Biochemist: The target is a putative ArsR family transcriptional regulator from Pseudomonadota.

Target sequence: MEISHAVAALGALAQQTRLRVFRLLITEGAKGLPATEIAARLGVRRNLMSAHLRALHQAGLSISRREGRQIYHAVDVAAVRHLLTFLVQDCCQGNADQCASLLNDILPLTGCKGEASMGQELLN

Starting minibinder: MSKKKLKKKLKKKAFERLILSFRASLARSRGKGWTAKSFMAALQNLLEEVMAANRMINRMVGGGNEEEDDDYDFFNDEDDEDLFQ

This is the structural model for those sequences.
Amino acid sequence: MEISHAVAALGALAQQTRLRVFRLLITEGAKGLPATEIAARLGVRRNLMSAHLRALHQAGLSISRREGRQIYHAVDVAAVRHLLTFLVQDCCQGNADQCASLLNDILPLTGCKGEASMGQELLN
Amino acid sequence: MSKKKLKKKLKKKAFERLILSFRASLARSRGKGWTAKSFMAALQNLLEEVMAANRMINRMVGGGNEEEDDDYDFFNDEDDEDLFQ
């Protein structure tokens, strides 16, 4: 990932409403949410929400898919992982396992930590 | 250069500096004591610095309330795409 891509991504996240959208979509996982639901949950006017979602998409932080008559927006987890890798790249140089472990703790979408651990975290 | 284009240019430079400084700070620590929690806290601070730089540049260049209400034009590729070099 180039610095210009990181600038665009962090610039898109550096707006209060867009950061709230991003955090909401992270919790929704790969299923995502339609723009109407995002707007409703955050109390944001629909036209403004559409523009925020476009900005996140143009920055490469989200993907969309059509499902029936609705368009669902979700975080592009691979893109976020690349951004985080870019940020920690020099810090993790001598230990790739440490870097991967940190990223997996931040982005738990890459798989279960373990059957019992995953179930325990969800119940807490 | 329009005020919108000037703002965009200044923001890209400021954001780049903040990001590279953040990377350098992490590199100096060499992973000592970093957890997912402490990293997310540092990342949150970086985002707050980017937001502050965004507000500072908006104030320095000026240009009215409509630009302050919505800076998502930062990623619009029409006027914002003086990146067409």
């Amino acid at each position: 990932m180039e610095i210009s891509h990181a600038v665009a991504a962090l610039g898109a996240l550096a707006q209060q409403t867009r950061l709230r959208v991003f955090r909401l979509l992270i919790t929704e996982g790969a299923k995502g949410l339609p723009a109407t639901e995002i707007a409703a949950r955050l109390g944001v006017r629909r036209n403004l929400m559409s523009a925020h979602l476009r900005a996140l998409h143009q920055a490469g932080l989200s993907i969309s898919r059509r499902e029936g008559r609705q368009i669902y927006h979700a975080v592009d987890v691979a893109a976020v992982r690349h951004l985080l890798t870019f940020l920690v790249q020099d810090c993790c140089q001598g230990n790739a396992d440490q870097c991967a472990s940190l990223l997996n703790d931040i982005l738990p979408l890459t798989g279960c930590k373990g059957e019992a651990s995953m179930g325990q975290e969800l119940l807490n | 250069m329009s005020k919108k284009k000037l703002k965009k240019k200044l923001k890209k430079k400021a954001f780049e500096r903040l990001i590279l400084s953040f990377r350098a700070s992490l590199a100096r620590s060499r992973g000592k004591g970093w957890t997912a929690k402490s990293f997310m806290a540092a990342l949150q601070n970086l985002l707050e610095e980017v937001m502050a730089a965004n507000r500072m540049i908006n104030r320095m260049v000026g240009g009215g309330n409509e630009e302050e209400d919505d800076d998502y034009d930062f990623f619009n590729d029409e006027d914002d795409e003086d990146l067409f070099q």

Every structure and binding outcome here is a computed prediction, not a laboratory measurement.

What does I19→L/L47→T do to the binder?

Structural biologist: It scores below the starting design, which remains our template. In the first helix, L19 keeps isoleucine's contacts with target I3, A6, V7 and L10 and adds F86 and L87. In the second, the smaller, polar T47 still meets target L13 but trades target L19 for A14. The binder shifts, and its D71 loses a salt bridge to target R18. Either replacement could be responsible.

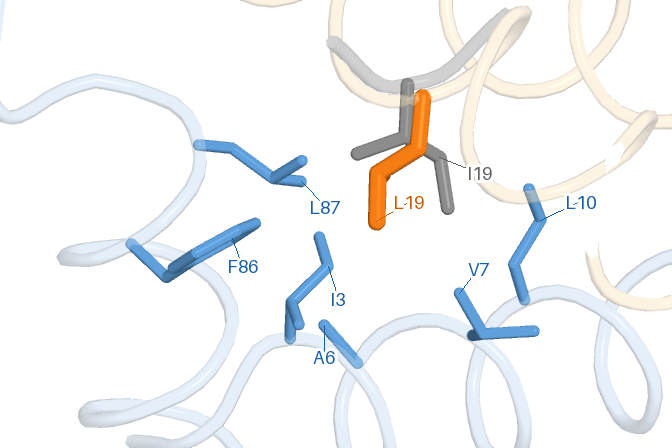
I19→L beside target I3, A6, V7, L10, F86 and L87, with the old side chain gray, the new one orange and target residues blue. These views use one predicted model apiece and draw its polar contacts as dashes; the text counts only contacts that most of the models share.

Biochemist: What about E16→A/D73→F?

Structural biologist: The predicted effect is positive, and this becomes the template. Binder E16 lies against target I3 and V7, which alanine only grazes. Position 73, in the third helix, has no stable contact either way. Removing a charge from a hydrophobic patch may help, but this round cannot separate the replacements.

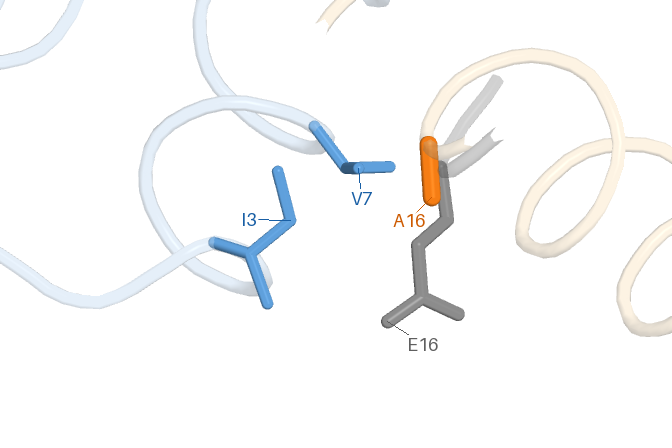
E16→A beside target I3 and V7.

Biochemist: And E81→D?

Structural biologist: It scores level with the template, which stays. Neither acid holds a target contact from this loop position, so the length probably matters little.

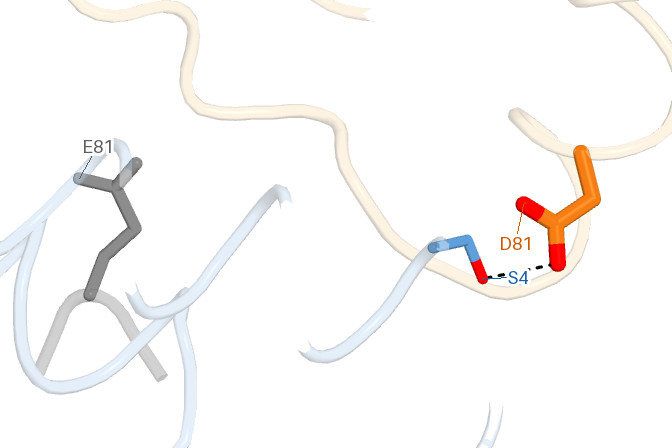
E81→D near target S4, with the old binder overlaid on the new pose.

Biochemist: How does R23→Q in the binder fare?

Structural biologist: It is predicted to diminish binding. From the first helix, arginine rests against target F86 and L87, hydrogen-bonds to the F86 backbone and forms a salt bridge with D90. The shorter, neutral glutamine keeps the F86 interactions but loses L87 and D90. That apparently outweighs new contacts from binder L26 to target C91 and binder L46 to target L10.

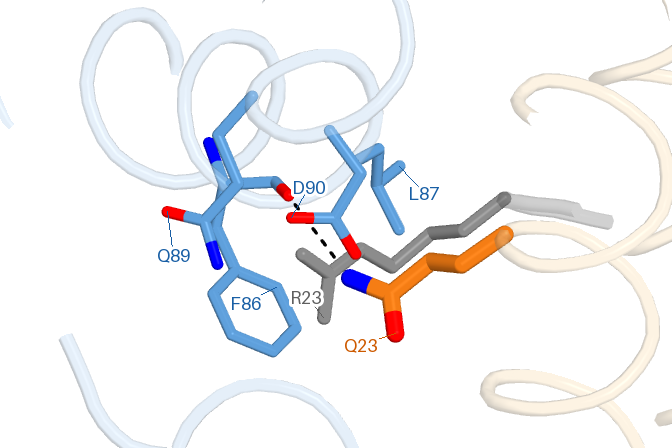
R23→Q beside target F86, L87, Q89 and D90.

Biochemist: What happens with A53→S?

Structural biologist: It scores far below the template. Neither residue steadily touches the target, and the contacts, including a new one between binder W34 and target C91, don't explain the drop. Serine favors helices less than alanine, so it might unsettle the second helix.

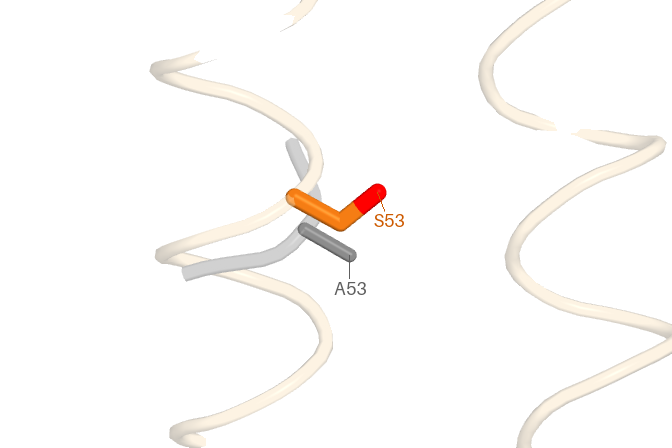
A53→S, with no target residue close enough to draw.

Biochemist: And E78→T?

Structural biologist: The predicted effect is neutral, so the template stands. This loop position loses a negative charge, but neither side chain has a lasting partner on the target.

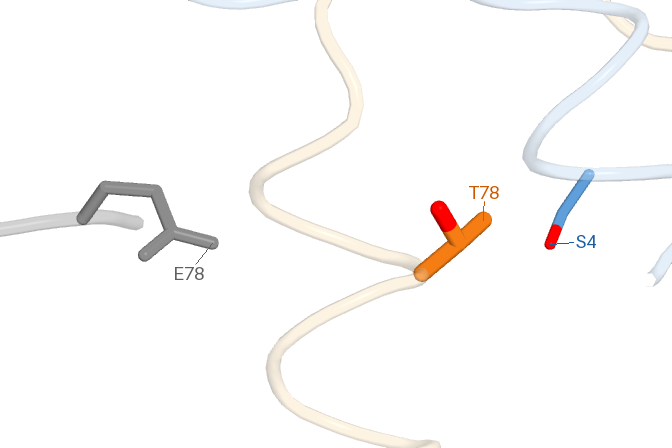
E78→T near target S4, with the old binder overlaid on the new pose.

Biochemist: What comes of I19→S/F84→K?

Structural biologist: The pair is predicted to diminish binding sharply. The binder can no longer be placed reliably, so its new contacts are unknown. In the template, I19 sits among target I3, A6, V7 and L10, while the loop residue F84 has no regular contact. A small polar serine facing that hydrophobic patch is the likelier cause, though it isn't tested alone.

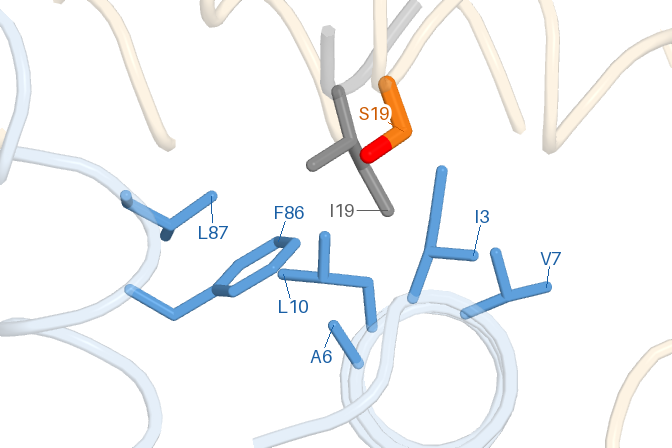
I19→S with target I3, A6, V7, L10, F86 and L87.

Biochemist: How about the binder's R23→S?

Structural biologist: Here the predicted effect is strongly negative. Serine hydrogen-bonds to the backbone of target L87, but gives up the packing against F86 and L87, the bond to F86 and the D90 salt bridge. It falls further than glutamine, suggesting that reach matters as well as charge.

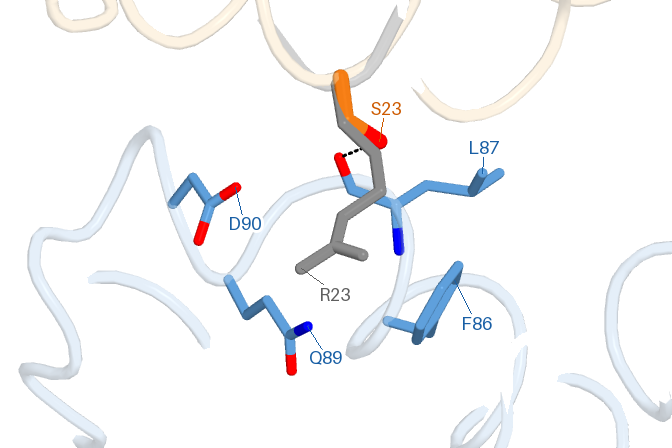
R23→S beside target F86, L87, Q89 and D90.

Biochemist: What does I19→V do?

Structural biologist: That variant scores far below the template. Valine is just one carbon smaller, yet it retains only target I3, losing A6, V7 and L10. Hydrophobicity alone seems insufficient: the side chain must also fill the space.

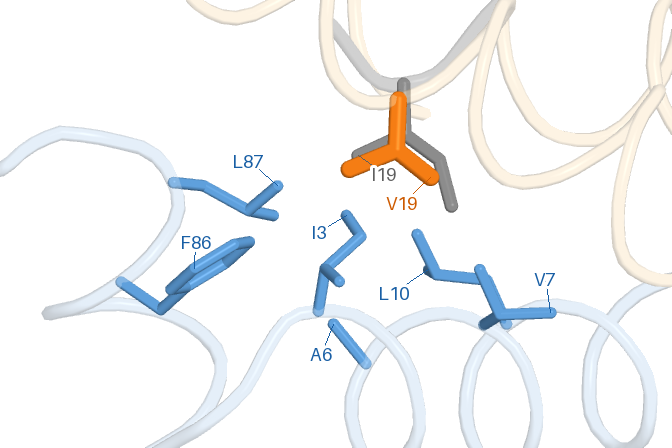
I19→V with target I3, A6, V7, L10, F86 and L87.

Biochemist: And A36→Y/E81→W?

Structural biologist: Their predicted effect is negative. In the second helix, the small A36 fits against target D105 and I106. Tyrosine instead leans on target E121 and hydrogen-bonds to its backbone, while W81 gives the loop new contacts with target S4 and V7. The ring may be too bulky for alanine's place, but either replacement could carry the cost.

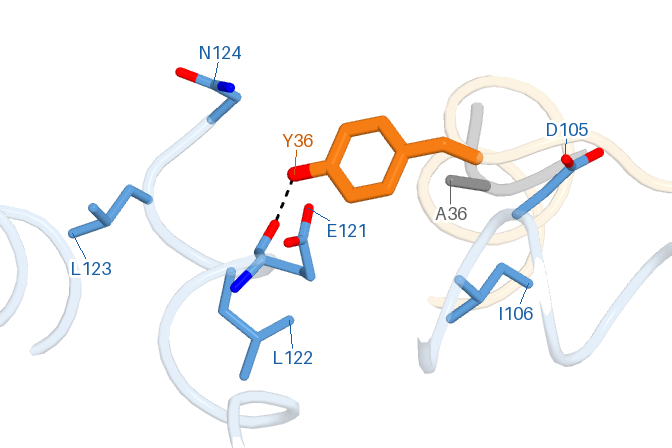
A36→Y with target D105, I106 and E121 through N124.

Biochemist: What about Q44→N/N65→D?

Structural biologist: Predicted binding is essentially unchanged, and neither is kept. Binder Q44, in the second helix, hydrogen-bonds to the target's R23, and the shorter amide does the same. Loop position 65 makes no persistent contact in either form.

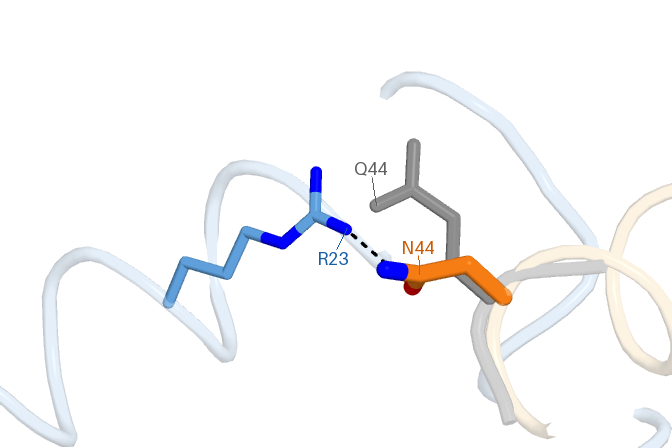
Q44→N beside target R23.

Biochemist: How does F74→M/N76→S compare?

Structural biologist: It scores about even with the template, which stays. In the third helix, F74 only brushes target V7, and methionine finds no stable contact. Both N76 and S76 skim target Q58. There seems to be little to lose at either position in this template.

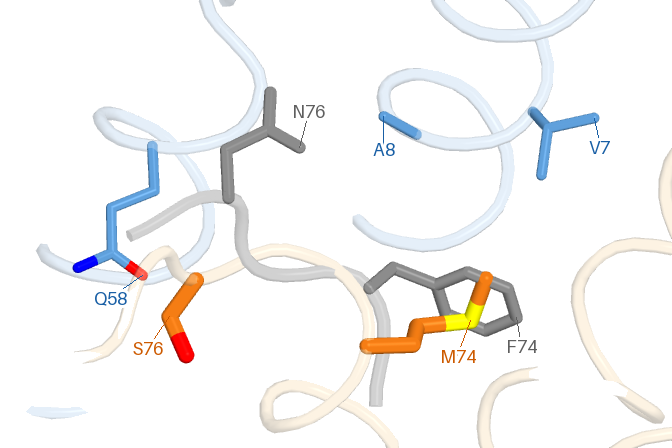
F74→M/N76→S near target V7, A8 and Q58.

Biochemist: And D71→L?

Structural biologist: It is predicted to boost binding and becomes the template. Aspartate's salt bridge with target R18 gives way to a nonpolar contact between leucine and target A51. One helical turn along, binder F74 now settles against target G11, A12 and R18. Closer seating of the third helix plausibly more than repays the lost charge pair.

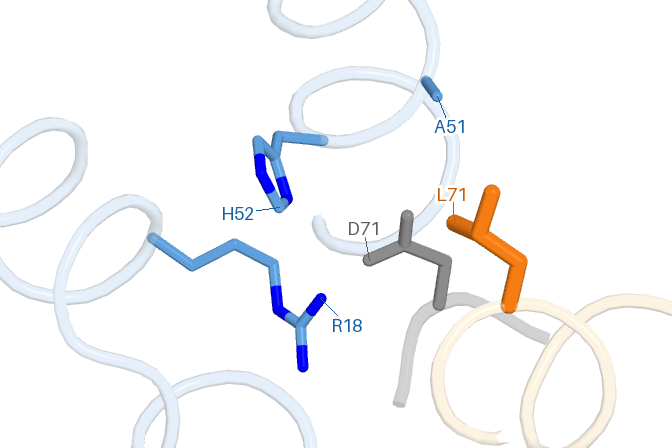
D71→L beside target R18, A51 and H52.

Biochemist: What happens with the binder's R23→W?

Structural biologist: It scores far below the new template. Tryptophan covers target F86, L87 and D90 and bonds to the backbone of L87 instead of F86, but cannot form the salt bridge. The binder shifts, and its A27 loses target D90. Bulk appears to be no substitute for arginine's flexible, charged side chain.

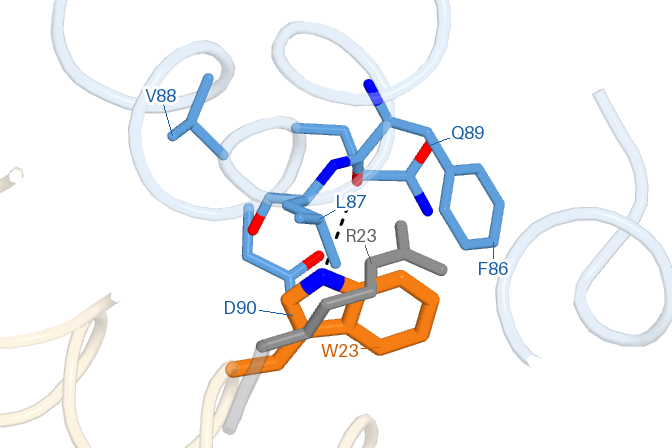
R23→W beside target F86 through D90.

Biochemist: How about F15→H/D77→E?

Structural biologist: The predicted effect is negligible, and the template holds. In the first helix, F15 touches target V7 and G11, while histidine keeps only V7. In the loop, D77's faint contact with target Q58 disappears with glutamate. A smaller ring at position 15 seems tolerable, at least in this pairing.

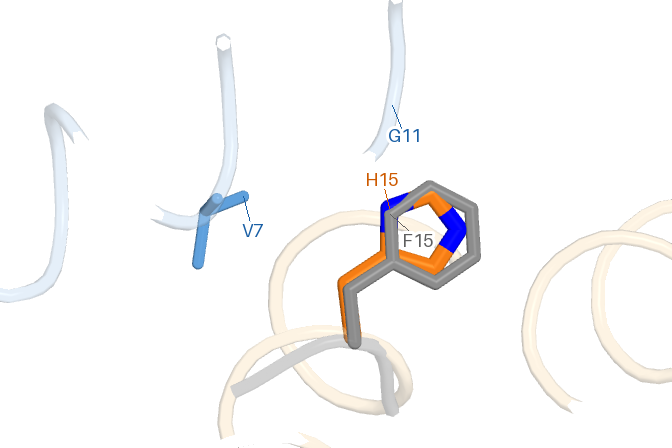
F15→H beside target V7 and G11.

Biochemist: And A16→L/K37→A?

Structural biologist: Together they are predicted to diminish binding greatly. Binder A16 touches target I3, and leucine reaches V7 as well, but binder I19 and L20 both lose I3. In the second helix, A37 drops lysine's glancing contact with target L109. Leucine may crowd its neighbors away from the target, although its effect isn't isolated.

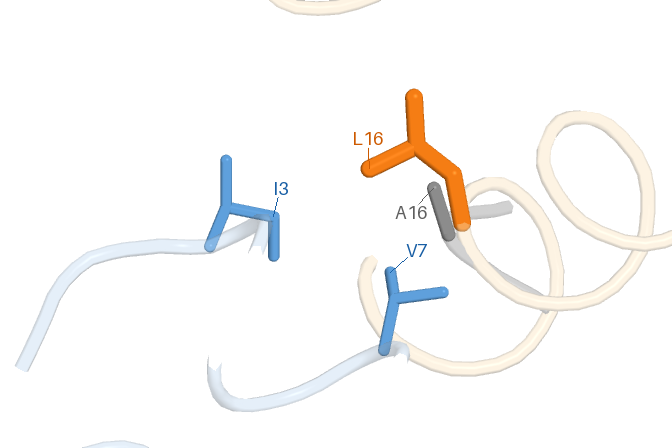
A16→L beside target I3 and V7.

Biochemist: Which design ranks highest overall?

Structural biologist: The one carrying E16→A/D71→L/D73→F. It scores far above the start, with a confidently predicted interface.

Its sequence: MSKKKLKKKLKKKAFARLILSFRASLARSRGKGWTAKSFMAALQNLLEEVMAANRMINRMVGGGNEEEDDLYFFFNDEDDEDLFQ

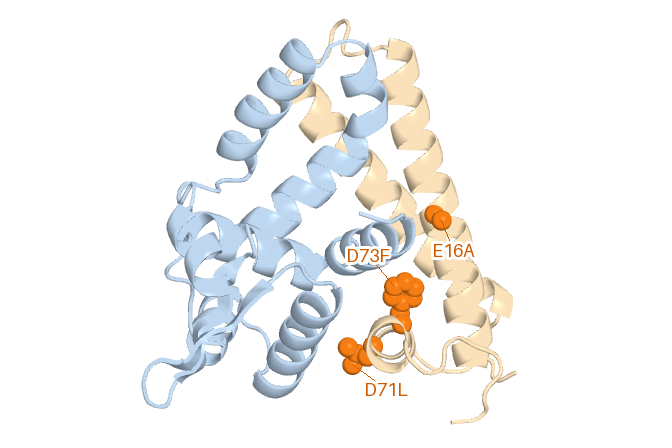
The whole final complex, with the target pale blue, the binder pale orange and side chains that differ from the start as orange spheres.

Biochemist: So what does this target want from a binder?

Structural biologist: In the binder's first helix, the predictions favor isoleucine at 19, filling the patch of target I3, A6, V7 and L10, and arginine at 23, spanning target F86 and L87 to pair with D90. Alanine seems to suit position 16, though it only changes alongside other replacements.

In the second helix, the modelled interface places a small A36 and an aromatic F39 against target I106, an amide at 44 toward target R23, and hydrophobic L47, V50 and M51 around target A14. In the third, the predictions favor leucine at 71 against target A51, with the binder's F74 and F75 against target A55 and its D70 pairing with target R18.

They argue against shrinking I19, replacing the binder's R23 or putting serine at 53, and more tentatively against bulk at 16 or 36. Modest polar replacements in the loops make little predicted difference.